Mutating a minibinder against a short-chain dehydrogenase

The target was a short-chain dehydrogenase from leotiomyceta.

Target sequence: MSLQGKTAFITGGGKNLGALVASQLAAEGANIAIHYHGASTTKAAGSLQIFANVLEDFGKLDIVVNTVGMVLKKPLVDISEQDYDSMFAVNSKSAFFITQEAAKAVEDGGKIVNIVTALLAAYTGYYTAYQGSKGPVEWFTKGLSKEFMSRGLLDLYAQETEDSIAYLKSGAIDGRLTKIEDIGH

Starting binder sequence: GDYLLMVRNDPDKPFAYIKAKSEDEDDPREVLARFSKNGLYILEREEGEYVLISADGEIELTEDEYDELVEAVEDEDDDRFDELLDEIRQ

Modelled complex:
């Protein structure tokens, strides 16, 4: 098993995308922690305690996959300030602080993956607030990968789920996954 | 509330589960996760609602269906669980 002995933590992991990621990493031998909830994803204090609980129980953390997010399809002229604030709180702000805690908790040579959207490269109408809210995730993930790359401590990757799963299954630890995302589509 | 589900992958026993409760003490929700060769399944109950959660989404369960699935997970009976799931998906 390519991930035997590894510990993975999936945020937003109860259903759909998160459950798929968790299932596939478990099939590769990983121990799995899943943050599951039905309500809010913006509780900063809960995020810190959750990582501490994972470390306490598993002893280490090798992989974090952040699947928290929400989608909004709405014409620009109809987007309210509340729509905008919700998109950025859930997609940008939560991802930043989840990544911050992951960077503190993950073992040297570990991986942090933030799921973004193909729409960052393949534009289409009615997703402006959604696309905008995912843009910062790509940029701060790139910045953090630079911050840790020279020490081999952390690989950060912001891409669609399928590419993220393939990366994690390959067992690759080094380098950037993401020359494709640097070029854009 | 939030739940933190923790599952150790045991190579000698690939079928695993967790029973967990909400990090919020006021949340009465009970959650049981199970891994199988067909994926991750989460069984959830809250105030008369019974739900199966997976990569395919959510399926509302009857109380009897929930109870049988939970029993299969707790008994570590993979074949029983898959049989029940197939019946529910019809």

All structures and mutational effects described here were inferred by computational prediction, and none were measured.

Round 1 introduced Y3F+F35R+S54D, and the result was a predicted improvement in binding. In the binder's first strand, F3 kept the tyrosine's backbone pairing and side-chain contact with target Y36. In the third strand, F35 had lain against target A26 and I32, whereas R35 hydrogen-bonded to the backbone of target A26 and A30, replacing binder N9 in that role. In the fifth, D54 gave up serine's backbone pairing with target N16 and only grazed target L20 and S23. The whole pose shifted too, so no single mutation could take the credit. This variant became the reference, the design against which new variants were judged.

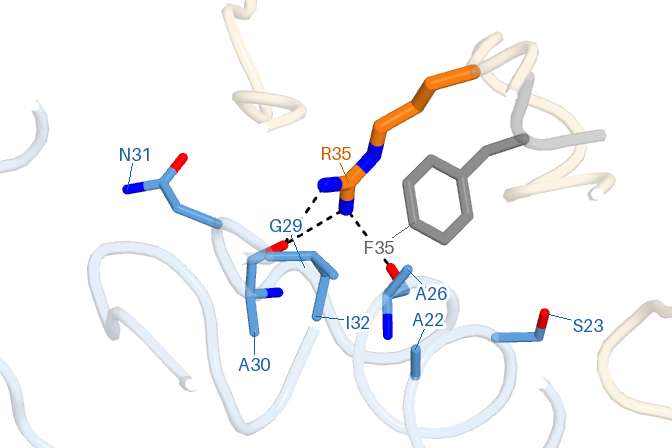
F35R near target A26, A30 and I32, with the old side chain in gray, the new one in orange and target residues in blue. The close-ups each come from a single predicted structure, whose polar contacts are dashed; a bond that most other predictions lack is treated as absent in the text.

Round 2 tested E58I, which by the model's reckoning bound more strongly than the reference. The glutamate, in the binder's sixth strand, had only brushed target K15 and N16. Isoleucine settled against N16, suggesting that a nonpolar surface served better here than a poorly engaged charge. E58I was carried forward.

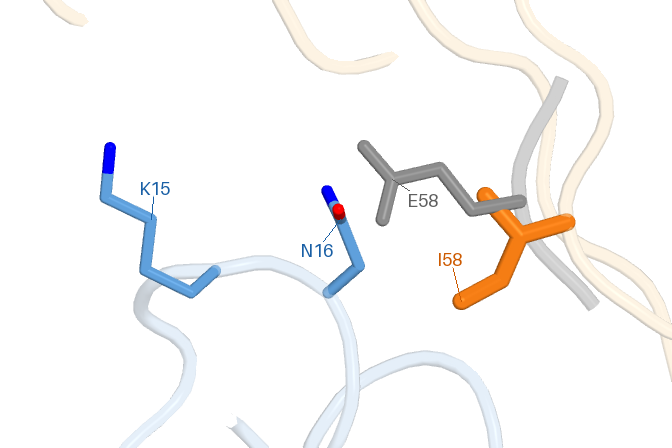
E58I beside target K15 and N16.

In round 3, the R35M+E44D variant's predicted grip was looser than before. Methionine still touched target A26 but could not donate arginine's hydrogen bond, although binder N9 resumed bonding there. In the fourth strand, E44 had hydrogen-bonded to target N16 and Y36, while aspartate, one carbon shorter, made no lasting contact. Lost reach was a plausible cause, but the two mutations were not separated. Neither was kept.

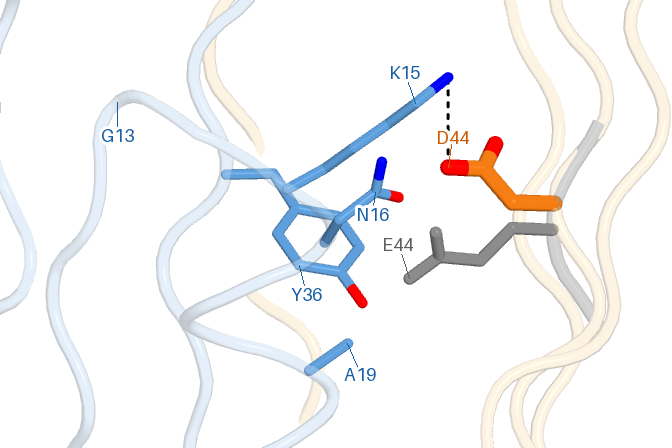
E44D with target K15, N16 and Y36.

Round 4 brought G1Y+I42Y and a steep decline in predicted binding. G1, at the binder's tip, had skimmed target Y36 and G38, and I42, in the fourth strand, had rested on target A19. The variant could not be placed reliably, so its contacts were unknown. Both mutations added a large ring, and crowding at either site may have been responsible. The reference stood.

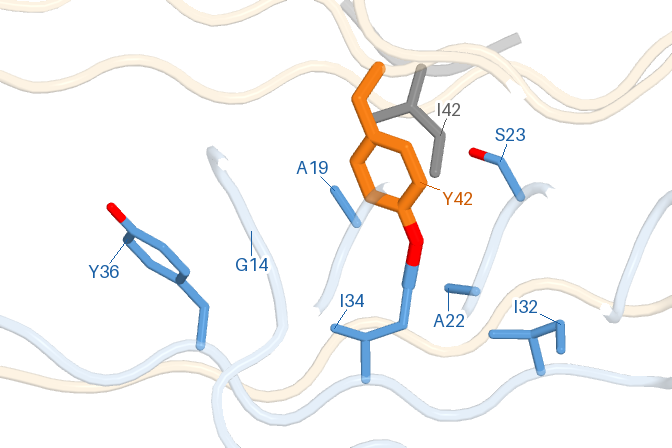
I42Y among target G14, A19, S23 and I34.

Round 5 tried V31L+V51L+D54E, computed to be a far weaker binder than the reference. V31, in the third strand, had leaned on target Y36, while V51 and D54, in the fifth, had lightly touched the target at N16 and at L20 and S23, respectively. No dependable pose emerged. Each mutation lengthened a side chain, and two removed valines, which favor strands, so either crowding or a less stable sheet was possible. All three were discarded.

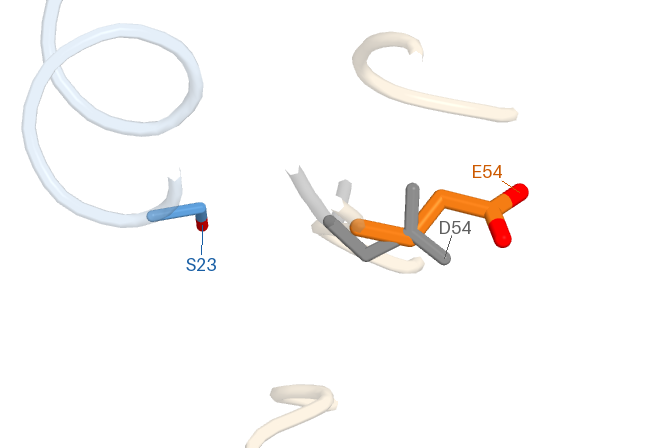
D54E near target S23, with the variant laid onto the earlier design's pose.

With F3E in round 6, the modelled hold on the target was much looser. Glutamate preserved both the backbone pairing and the contact with target Y36, but hydrogen bonds from binder D2 to target G38 and from binder E44 to Y36 disappeared. A carboxylate was probably a poor substitute for a ring against the tyrosine, and it may have repelled the nearby acidic binder residues. F3 stayed.

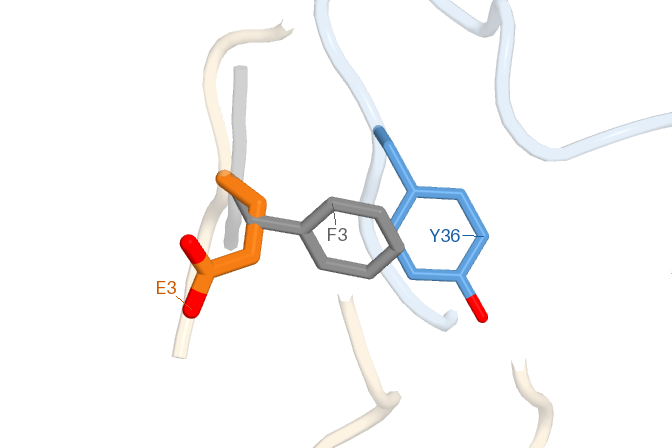
F3E next to target Y36.

Round 7 put the opposite charge there with F3R, and predicted binding dropped sharply. The model found no convincing placement, leaving nothing to compare with phenylalanine's contacts at target Y36. Since both charges fared badly, the simplest inference was that this position needed an uncharged, probably aromatic side chain. The reference was unchanged.

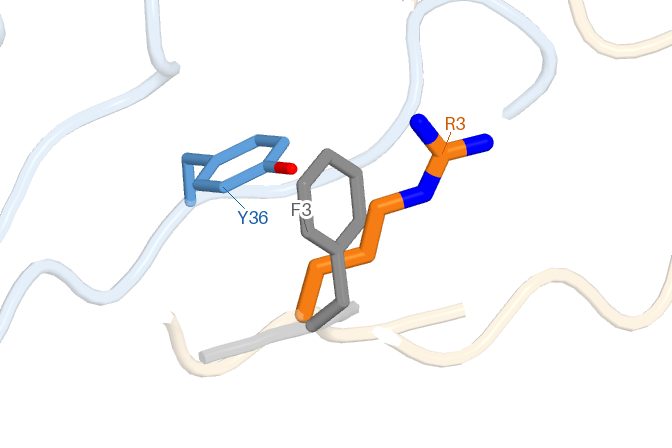
F3R next to target Y36.

In round 8, the model judged V31T a weaker binder than the reference. Threonine has nearly the shape of valine, with a hydroxyl in place of a methyl, and it still touched target Y36. The contacts alone did not explain the loss, though a polar group may have been costly to bury against the ring. Valine was retained.

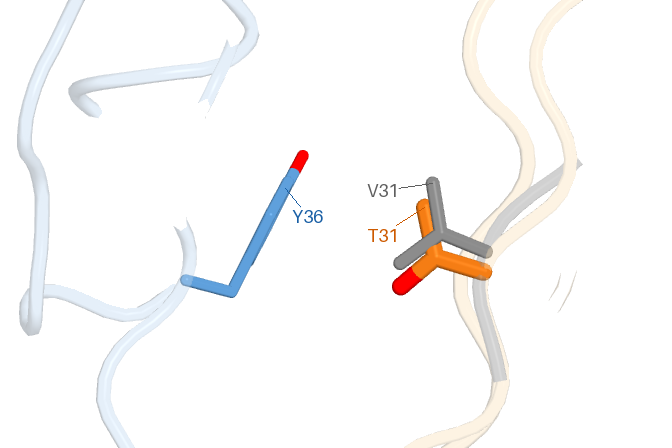
V31T beside target Y36.

Round 9 combined D2Q+F3Y+R29K, and the expected grip slackened. In the first strand, Q2 kept aspartate's hydrogen bond to target H35 and gained a contact with target A44, but lost the bond to the backbone of target G38, which binder G1 picked up. Y3 met target Y36 just as phenylalanine had. In a binder loop, K29 lay against Y36 instead of making arginine's hydrogen bond to the backbone of target H37. The altered bonds may have mattered, but the mutations could not be assessed individually, and none was adopted.

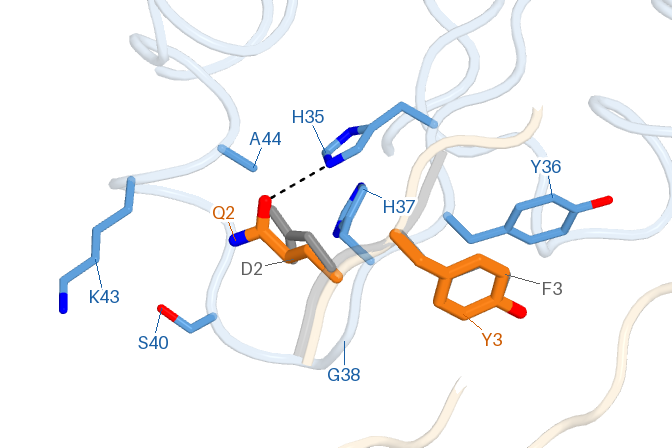
D2Q+F3Y with target H35, Y36, H37, G38 and A44.

Round 10 introduced E44S, which gave a predicted decline in binding. Serine lost glutamate's hydrogen bonds to target N16 and Y36 and formed no stable contact of its own. As with aspartate in round 3, a shorter polar side chain apparently could not span the gap, and this time the mutation stood alone. E44 remained.

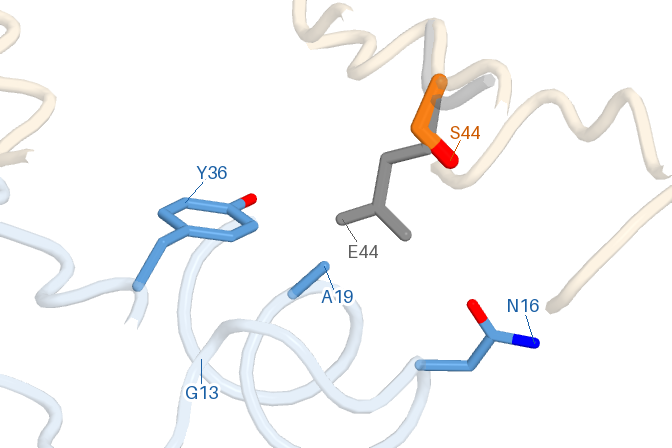
E44S with target N16, A19 and Y36.

Round 11 tested E46D, by the model's estimate about as good a binder as the reference. This fourth-strand glutamate had only a glancing contact with target K15, and aspartate had no persistent one. Unlike at position 44, shortening the acid seemed to sacrifice little. The reference was left as it was.

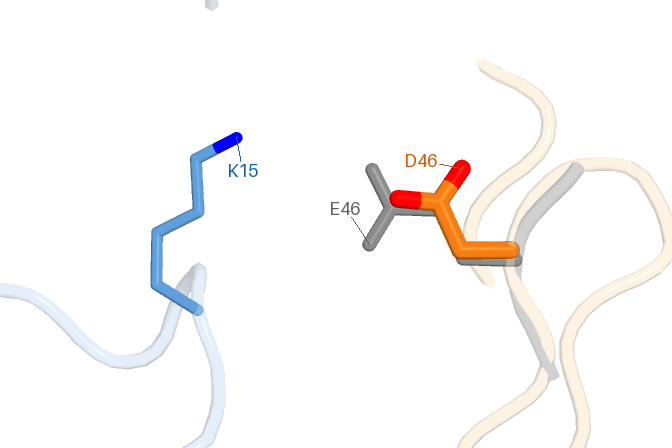
E46D near target K15.

In round 12, the R8K+N38D variant's computed grip was tighter than before. In the loop after the first strand, K8 kept arginine's hydrogen bond to the backbone of target D57 and its contact with target F58, but touched D57 without the former salt bridge. Neighboring binder V7 gained a contact with target I32. Loop position 38 made no consistent target contact with either side chain. The contacts offered no clear explanation, although the salt bridge appeared dispensable. Both mutations entered the reference.

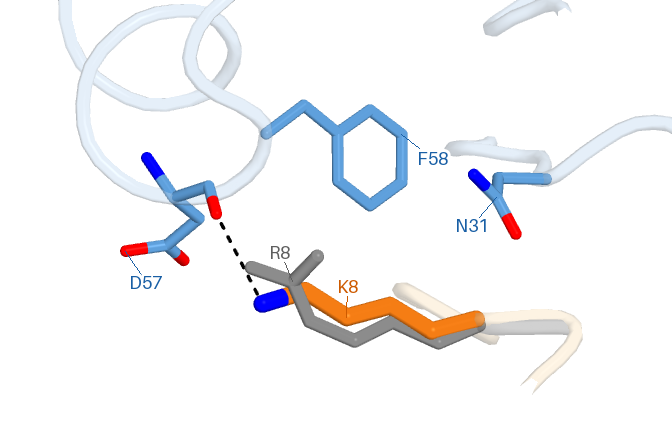
R8K with target N31, D57 and F58.

Round 13 introduced N9K+A55G+G57D, and a large fall in predicted binding followed. Binder loop residue N9 had hydrogen-bonded to target G29 and N31. A55, in another loop, had nestled against target Q24 and bonded to it through its own backbone, and G57, in the sixth strand, had grazed target L20. The variant had no trustworthy pose. Removing asparagine's side-chain bond could have hurt, as could moving a glycine, which changes where a backbone can bend. The set was rejected.

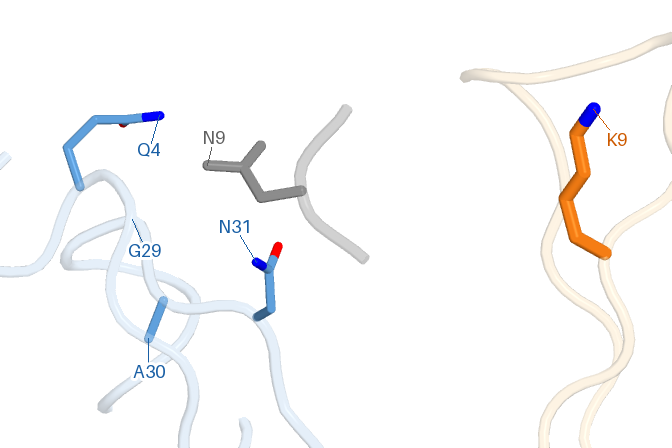
N9K near target G29, A30 and N31, with the variant laid onto the earlier design's pose.

Round 14 paired E46D+A55I, which the model rated a much weaker binder than the reference. D46 lost glutamate's faint contacts with target G14 and K15. I55 lay against target L20, abandoning alanine's contact and backbone hydrogen bond with target Q24. Far away, binder D2 lost its hold on target H35, H37 and G38. Because E46D alone had been neutral on an earlier reference, isoleucine was the likelier cause, its bulk perhaps displacing the binder. Neither mutation was kept.

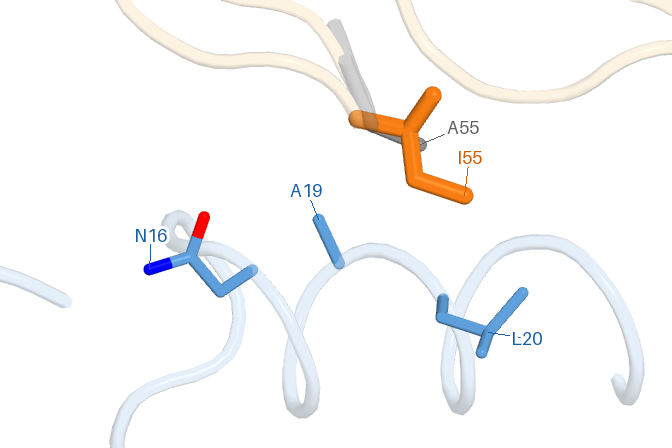
A55I with target N16, A19 and L20, with the old binder laid onto the new pose.

With P28D+V51S in round 15, the predicted hold on the target tightened. Loop position 28 had no regular target contact before or after. In the fifth strand, V51 had simply rested against target N16, whereas serine hydrogen-bonded to it. Binder I53 lost its contact with N16, but E44 gained hydrogen bonds to the backbone of target G14 and N16. A small hydroxyl plausibly suited this polar loop, although P28D may have contributed indirectly. Both were carried forward.

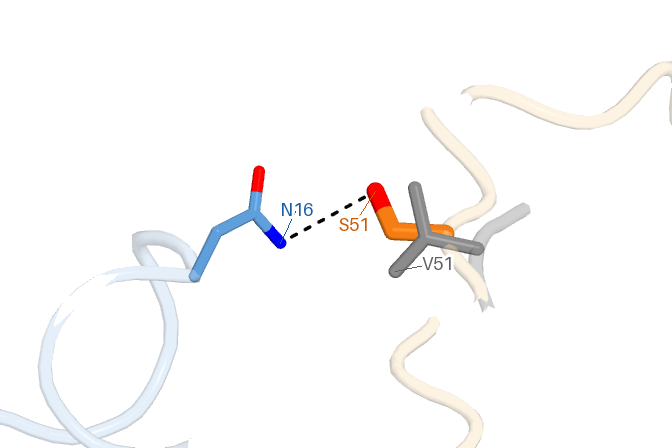
V51S beside target N16.

The best design overall was that of round 15, carrying Y3F+R8K+P28D+F35R+N38D+V51S+S54D+E58I. It was predicted to bind far better than the starting design, with a confidently modelled interface.

Final binder sequence: GDFLLMVKNDPDKPFAYIKAKSEDEDDDREVLARRSKDGLYILEREEGEYSLIDADGIIELTEDEYDELVEAVEDEDDDRFDELLDEIRQ

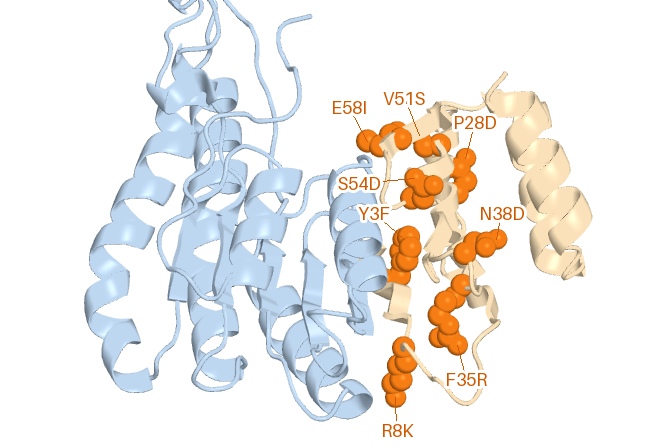
The final complex, with the target in pale blue, the binder in pale orange and the side chains that differ from the start as orange spheres.

Overall, the predictions favored a binder whose first strand paired, through F3, L5 and V7, with the backbone of target Y36, I34 and I32. Beside this pairing, binder L4 and M6 offered nonpolar side chains to target I50, V54 and F58, while D2, K8, N9 and R29 supplied hydrogen bonds at either end. Target Y36 was best served by an aromatic ring at binder position 3 and valine at 31.

Around target G14 and N16, the predictions favored the full reach of glutamate at binder position 44, isoleucine at 58 and, less certainly, serine at 51. Nonpolar binder residues L40, I42 and I53 covered the target helix from A19 to A26, with the small A55 against target Q24. The mutations to avoid were a charge at position 3, a hydroxyl at 31, a shorter side chain at 44 and probably extra bulk at 55. Larger residues at 1, 42, 51 and 54 were also suspect, though they were tested only in combinations.